A tryptophan flanked by a methionine and other aromatic side chains marks the site where a nanobody meets its target, a DUF3892 domain-containing protein from Bacteroidota.

Target sequence: MTFKHQVHCVILKEIAGQKVLTHICGKNQKGEMWNIGIEQAASGIATGMWEFFIVHDSKHIPLEFAQTEIGISLTTSGTPQNLLLELTPCNIL

Starting nanobody: QVQLVESGGGLVQAGGSLRLSCAVSGRTSSIFSMGWFRQAPGKEREFVAGIIWGGGLPYVADSAKGRFTISRDNAKNSVYLQMDSLKPEDTALYYCAASKSESVLLLPRAEGYDYWGQGTQVTVSS

Backbone model:
Amino acid sequence: MTFKHQVHCVILKEIAGQKVLTHICGKNQKGEMWNIGIEQAASGIATGMWEFFIVHDSKHIPLEFAQTEIGISLTTSGTPQNLLLELTPCNIL
Amino acid sequence: QVQLVESGGGLVQAGGSLRLSCAVSGRTSSIFSMGWFRQAPGKEREFVAGIIWGGGLPYVADSAKGRFTISRDNAKNSVYLQMDSLKPEDTALYYCAASKSESVLLLPRAEGYDYWGQGTQVTVSS
């Protein structure tokens, strides 16, 4: 049983001059915003509980693990890279 | 301690709707997720829908997808299960449950939940 969710925006935090992804966010079928921290999202991907994706050029692009200097994070699969960081910040919405 | 009290069950005709409520009290800051389970006579307890408490991310079982919607109201410390297009097969005792575990592995399973309500009966007639 894998629950699939579209990511619409992200929450970034500046740490030591770098933007660090802390949350991914989306909307449920009623348009209500949800969010989840990177650690729980990554754990759910690793265990097969969740699949997260963005829509870019009418294609679903799944998220996968990314290694950073501060630990596990998320990125879009394949090419182009870094599409997740180009989303609108959730704190504006 | 967390206490959970379900309400909203009852008798309804097939095709009808019900909204179940779960009032949450006690140390609610320790809750990671909330879930609805159901148990029909002679069957094991079955996961229906859950929601991550802090962020509101829902996760709905395939049997309920499209018909049932889980939501929360943090101001009222409540979780709701809106049940539409009800079928006789939905007849069961419905339980609200809460998990303290930040591990997501067991969230669709009863073993992942630490606190349980007493249940509310839903009966769907033909």

All structures and binding effects described here are computed, not measured. Numbering runs sequentially along each chain, and residues belong to the binder unless assigned to the target.

## Small changes in CDR2

Gly56 grazes target Trp34, while Leu57 nestles among target His5, Trp34, Ile36, Trp50 and Phe52. What do p.Gly56Ala and p.Leu57Ile do?

The variant ranks far worse than the start, with no reliable binding pose. An added methyl and a shifted branch may strain this loop, though their effects cannot be separated.

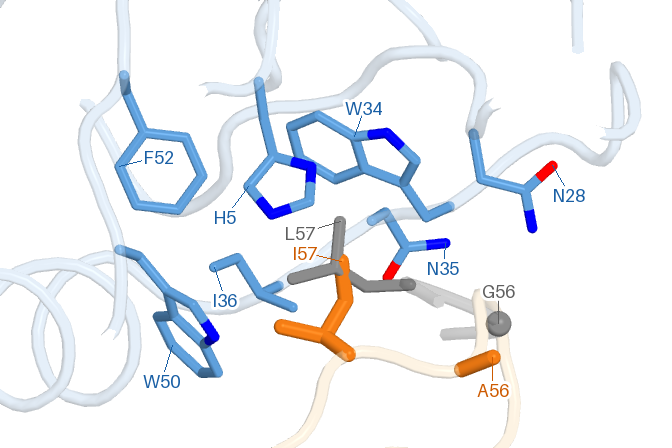
Changes p.Leu57Ile and p.Gly56Ala near target His5, Trp34 and Trp50, with old side chains gray, new ones orange and target residues blue. Each close-up shows one of several predicted models, with close polar atoms joined by dashes; a bond that most other predictions lack is treated as absent in the text.

## Two acids

Pro108, in CDR3, rests on target Met49. How does p.Pro108Glu fare alongside p.Gly56Asp, next to target Trp34?

It scores far below the start, and the binder cannot be placed with confidence. Carboxylates probably pay heavily for losing water beside these nonpolar side chains.

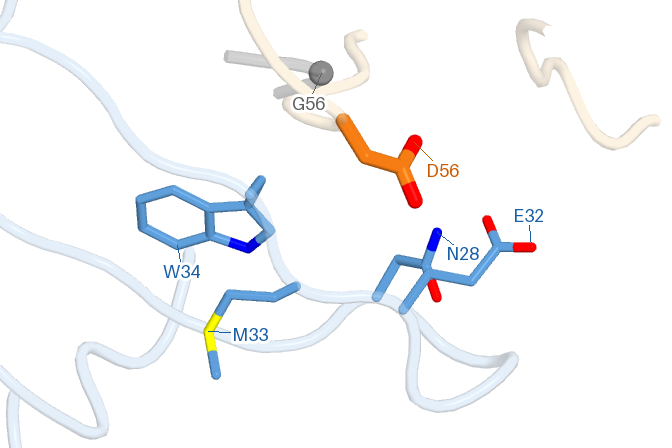
Change p.Gly56Asp, overlaid on the earlier pose, near target Glu32 and Trp34.

## Shortening two leucines

Leu57 sits in the target's aromatic cluster, and Leu105 leans on target Thr47. What follows from p.Leu57Ala and p.Leu105Ser?

The calculation strongly disfavors them and finds no dependable pose. Both remove nonpolar surface, likely leaving gaps.

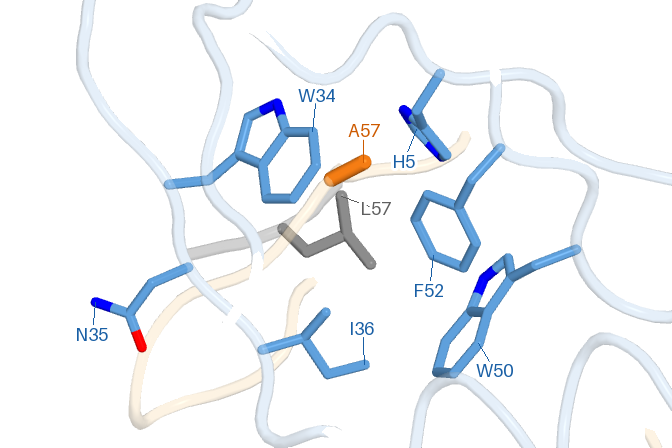
Change p.Leu57Ala, overlaid on the earlier pose, among target Trp34, Trp50 and Phe52.

## An acid and an isomer

What if p.Gly56Glu, at the edge of target Trp34, accompanies p.Leu107Ile, where leucine touches target Met49?

The pair is predicted to destabilize the complex greatly, leaving its arrangement uncertain. Position 56 may lack room for glutamate, or isoleucine may fit the methionine poorly.

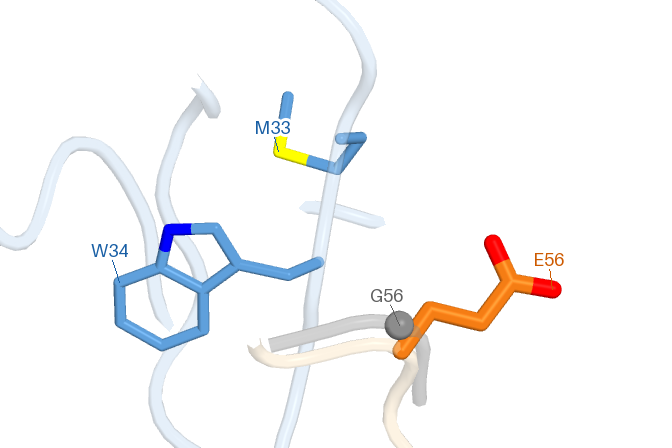
Change p.Gly56Glu beside target Met33 and Trp34.

## Opposite charges

Leu57 contacts both target Trp34 and Trp50, and Pro108 meets target Met49. Do p.Leu57Arg and p.Pro108Glu suit these neighbors?

This variant falls far below the start, without a credible pose. Arginine can stack on aromatic rings, but burying charge here plausibly costs more than stacking returns.

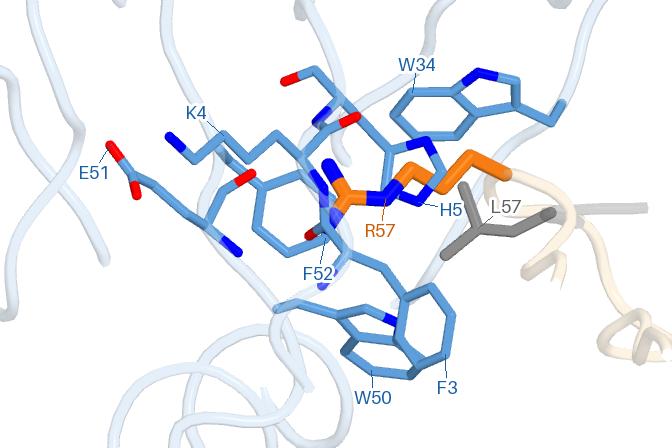
Change p.Leu57Arg, overlaid on the earlier pose, near target His5, Trp34 and Trp50.

## Neutral polar side chains

Tyr59 lies against target Met49, near the cluster holding Leu57. How do the uncharged changes p.Leu57Gln and p.Tyr59Ser compare?

They rank far worse than the start, and no clear pose emerges. Losing hydrophobic packing may be costly even without added charge.

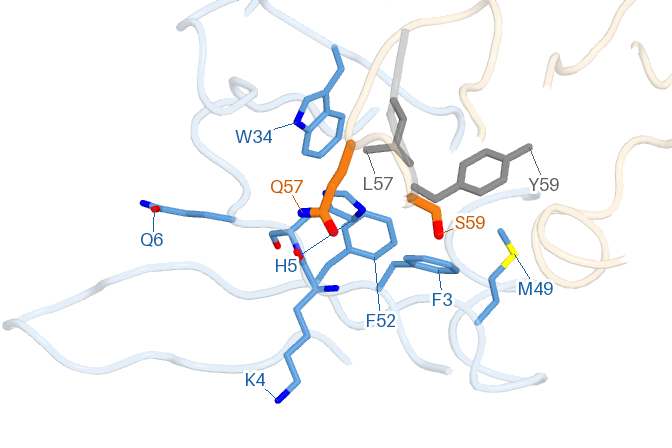
Changes p.Leu57Gln and p.Tyr59Ser, overlaid on the earlier pose, near target Trp34 and Met49.

## Redistributing nonpolar surface

What happens when p.Leu57Asn puts an amide among the target's aromatics while p.Pro108Ile enlarges the residue touching target Met49?

The combination is heavily disfavored, and its placement is unresolved. Asparagine resembles leucine in outline, but may find no partners for its polar atoms.

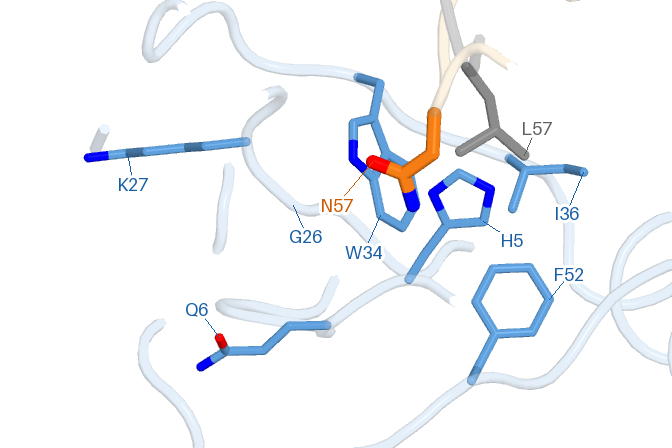
Change p.Leu57Asn, overlaid on the earlier pose, near target His5, Trp34 and Ile36.

## Hydroxyls in CDR3

Val104 touches target Ser43 and Trp50, and Pro108 touches target Met49. What do p.Val104Ser and p.Pro108Thr bring?

The variant scores above the start and becomes the best design so far. Ser104 now meets target Met49, Thr108 reaches target Phe3, and Pro58 gains contact with target Trp34. The loops seem to settle differently, though neither change can be credited alone.

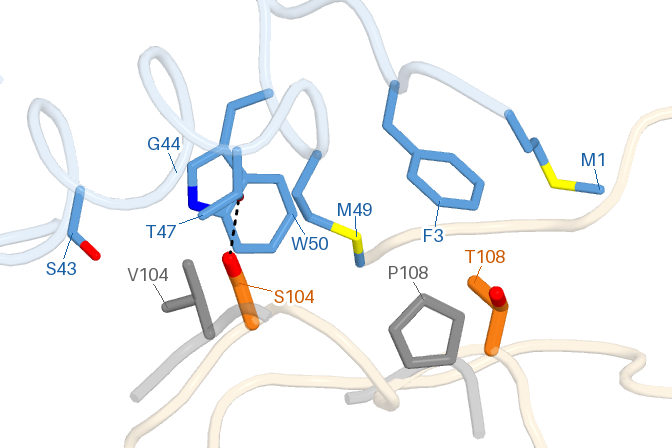
Changes p.Val104Ser and p.Pro108Thr near target Phe3, Met49 and Trp50.

## Positions 52 and 104

Ile52 presses on target Trp50, and Ser104 on target Met49. How does the site respond to p.Ile52Lys and p.Ser104Ile?

They rank far worse than the best design so far, yielding no trustworthy pose. Lysine may bury a charge, and isoleucine may crowd CDR3.

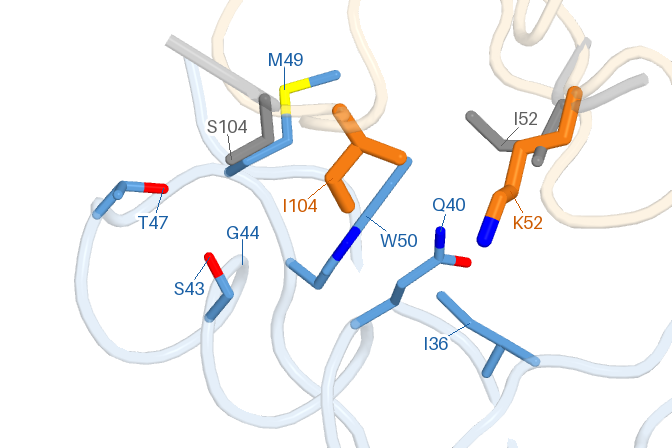
Changes p.Ser104Ile and p.Ile52Lys, overlaid on the earlier pose, near target Met49 and Trp50.

## Neighbors at 57 and 58

Leu57 now touches target His5, Trp34, Trp50 and Phe52. Pro58 rests on target Trp34, and its backbone hydrogen-bonds to target His5. What of p.Leu57Glu with p.Pro58Ile?

Severe destabilization is predicted, with no settled pose. Charge among the rings and the loss of proline's backbone restraint are both plausible causes.

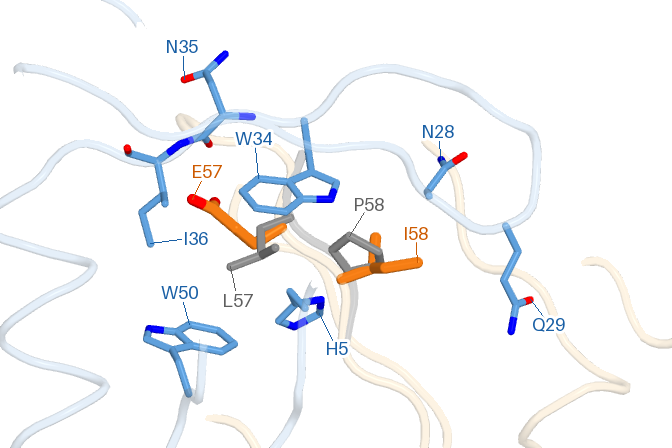
Changes p.Leu57Glu and p.Pro58Ile, overlaid on the earlier pose, near target His5 and Trp34.

## At the backbone pairing

Gly55 shares a backbone-to-backbone hydrogen bond with target Asn35. Where does p.Gly55Asn lead when joined by p.Leu57Arg in the aromatic cluster?

The variant scores far below the best design so far and lacks a convincing pose. Arginine is again suspect, although the pairing may also need glycine's flexibility.

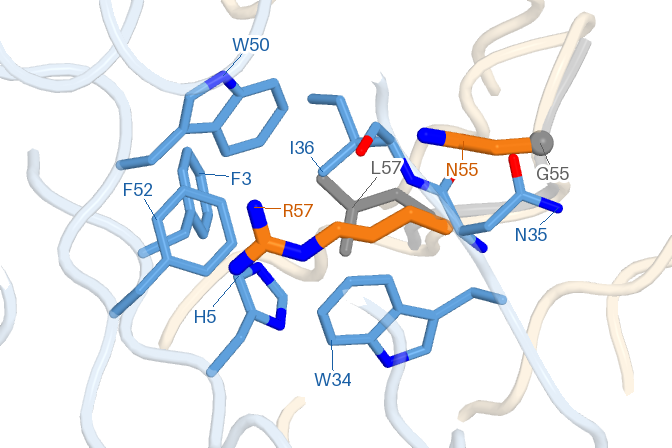
Changes p.Leu57Arg and p.Gly55Asn, overlaid on the earlier pose, near target Trp34 and Asn35.

## An isomer and a proline

Ile52 contacts target Trp50, whereas Ala110 has no persistent target partner. Do p.Ile52Leu and p.Ala110Pro make a difference?

The calculation favors them, and both are carried forward. Leu52 keeps target Trp50 and adds target Ile36, perhaps because it branches farther out. Pro110 still makes no lasting contact, so any contribution is probably through loop shape.

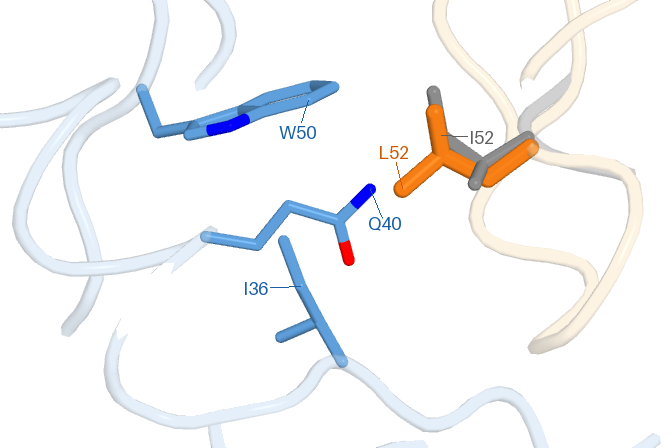
Change p.Ile52Leu near target Ile36, Gln40 and Trp50.

## Three charges

Leu57 occupies the aromatic cluster, Tyr59 now spans target Phe3, Met49 and Trp50, and Ser104 adjoins that methionine. What do p.Leu57Asp, p.Tyr59Lys and p.Ser104Asp produce?

The result ranks far worse, with no reliable pose. This largely nonpolar surface likely offers little to compensate for dehydrating the charges.

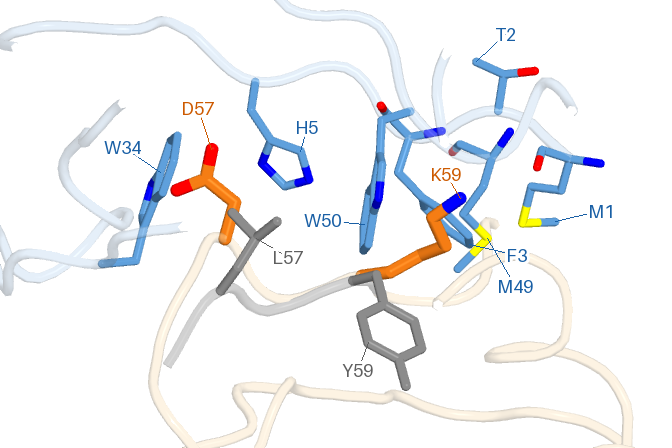
Changes p.Leu57Asp and p.Tyr59Lys, overlaid on the earlier pose, near target Phe3, Trp34 and Trp50.

## At the periphery

Neither Gly54 nor Lys100 consistently touches the target. What comes of p.Gly54Asp and p.Lys100Arg?

Together they are predicted to stabilize the complex, giving a new best design so far. Asp54 just brushes target Asn35, Arg100 has no stable contact, and Ser104 gains a hydrogen bond to target Thr47. The changed residues' own contacts explain little, suggesting an indirect effect.

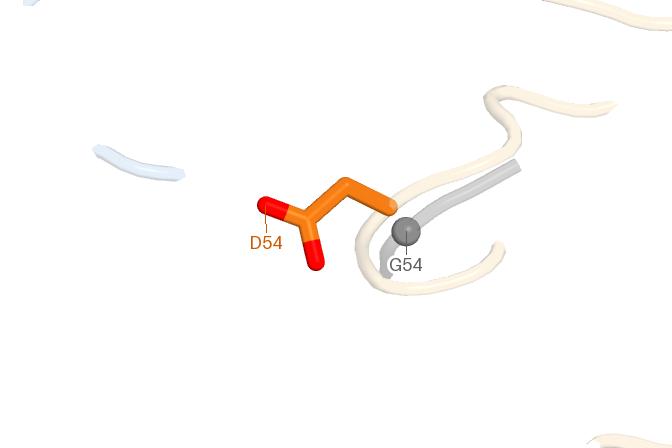
Change p.Gly54Asp, with no target residue close enough to draw.

## A larger ring and two isomers

Leu52 meets target Ile36 and Trp50, Tyr59 covers target Phe3, Met49 and Trp50, and Leu105 touches target Thr47. How do p.Leu52Ile, p.Tyr59Trp and p.Leu105Ile rank?

They score far below the best design so far. Trp59 keeps tyrosine's partners, but Ile52 loses target Ile36 and Ile105 only skims target Thr47. Looser packing may contribute, as may the bulkier ring.

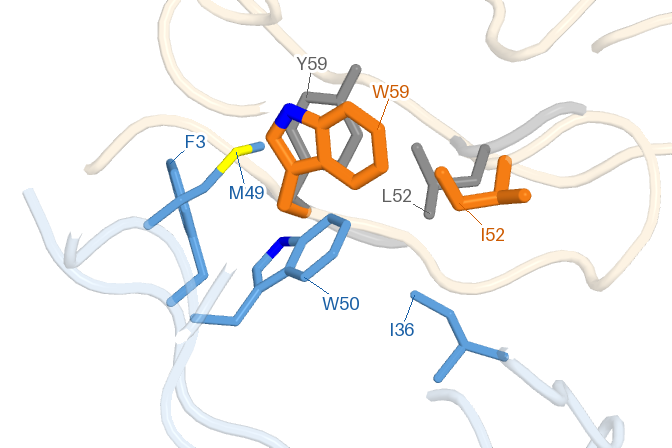
Changes p.Tyr59Trp and p.Leu52Ile near target Phe3, Ile36, Met49 and Trp50.

## Aliphatic residues along CDR2

Asp54 grazes target Asn35, Leu57 fills the cluster, and Tyr59 lies across target Phe3, Met49 and Trp50. What about p.Asp54Pro, p.Leu57Val and p.Tyr59Leu?

The calculation strongly disfavors the trio and cannot settle on a pose. Smaller side chains may underfill the site, or proline may distort the loop.

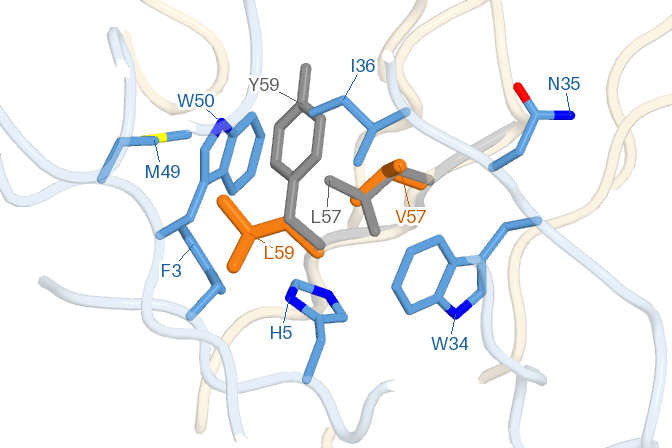
Changes p.Leu57Val and p.Tyr59Leu, overlaid on the earlier pose, near target Phe3, Trp34 and Trp50.

## Adjusting methyl groups

Gly56 lightly touches target Trp34 and Asn35, Leu57 contacts target His5, Trp34, Trp50 and Phe52, and Leu105 rests on target Thr47. What do p.Gly56Ala, p.Leu57Ile and p.Leu105Val do here?

The variant ranks better, and all three are kept. Ile57 adds target Ile36 to leucine's partners, and Pro58 now nestles against target His5. Ala56 remains a glancing contact, while Val105 scarcely reaches target Thr47.

The same two CDR2 changes score far below the start when made there alone. Their effect therefore appears to depend on Val105, the changes accumulated since, or both.

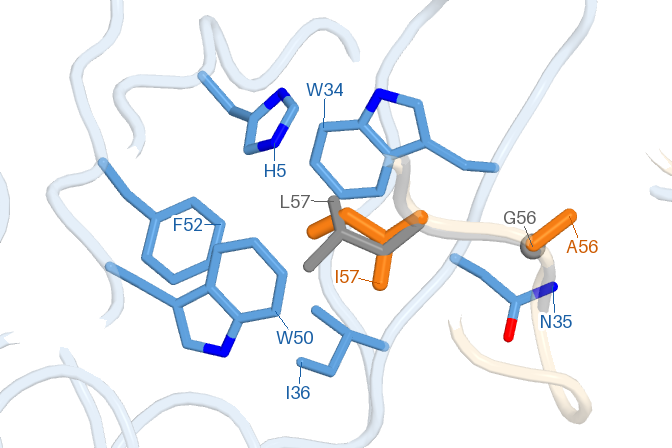
Changes p.Leu57Ile and p.Gly56Ala near target Trp34, Ile36 and Trp50.

## Aromatics at 54 and 59

Asp54 skims target Asn35, and Tyr59 contacts target Phe3, Met49 and Trp50. How do p.Asp54Trp and p.Tyr59Phe fare?

They are predicted to destabilize the complex sharply, leaving no dependable pose. Tryptophan may be too bulky for the turn, or tyrosine's hydroxyl may matter in a way the contacts do not reveal.

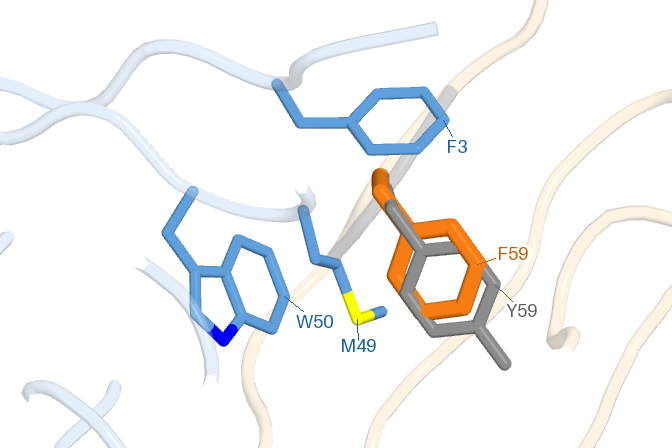
Change p.Tyr59Phe, overlaid on the earlier pose, near target Phe3, Met49 and Trp50.

## Three consecutive residues

Ile57 sits in the cluster, Pro58 engages target His5 and Trp34, and Tyr59 covers target Phe3, Met49 and Trp50. What follows from p.Ile57Ala, p.Pro58Thr and p.Tyr59Phe?

The variant ranks far worse than the best design so far and cannot be reliably placed. An emptied cluster and a looser backbone are likely causes, while the hydroxyl's role remains unresolved.

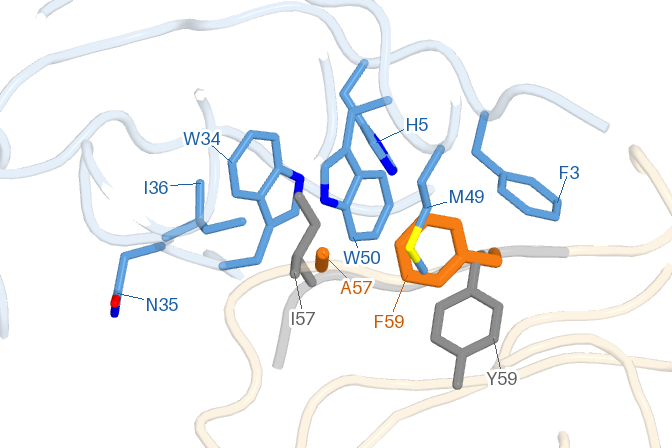
Changes p.Ile57Ala and p.Tyr59Phe, overlaid on the earlier pose, near target Phe3, Trp34 and Trp50.

## The resulting design

The best design overall carries p.Ile52Leu, p.Gly54Asp, p.Gly56Ala, p.Leu57Ile, p.Lys100Arg, p.Val104Ser, p.Leu105Val, p.Pro108Thr and p.Ala110Pro. It ranks far better than the start, with a confidently predicted interface.

Final sequence: QVQLVESGGGLVQAGGSLRLSCAVSGRTSSIFSMGWFRQAPGKEREFVAGILWDGAIPYVADSAKGRFTISRDNAKNSVYLQMDSLKPEDTALYYCAASRSESSVLLTRPEGYDYWGQGTQVTVSS

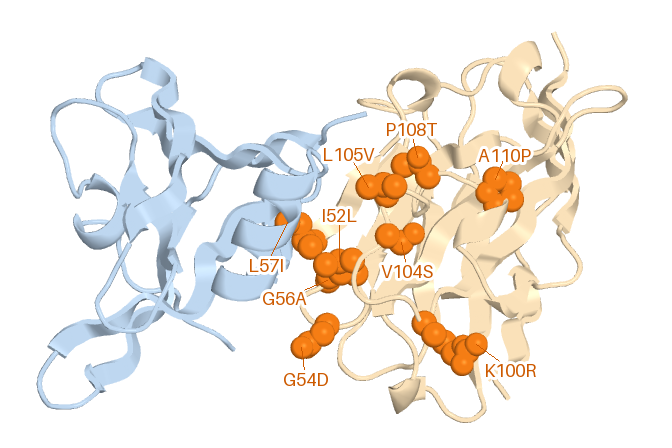
The whole final complex, with the target pale blue, the binder pale orange and side chains that differ from the start as orange spheres.

The predictions favor an interface built around CDR2. Position 57 suits a branched hydrophobic side chain of leucine or isoleucine size, set among target His5, Trp34, Ile36, Trp50 and Phe52. Leu52 covers target Trp50, and Tyr59 spans target Phe3, Met49 and Trp50. Gly55 and Pro58 supply backbone hydrogen bonds to target Asn35 and His5, respectively.

Around this core, nonpolar Leu107 meets target Met49, the smaller Thr108 meets target Phe3, and framework Thr69 touches target Lys30. Small polar residues appear acceptable at the rim, at 54, 104 and 108.

The calculation disfavors every variant with a charged, polar or smaller residue at 57, an acid at 56 or 108, or a replacement for Gly55, Pro58 or Tyr59. Because changes always come in groups, these are patterns rather than verdicts on single residues, and subtle swaps deserve retesting as their surroundings change.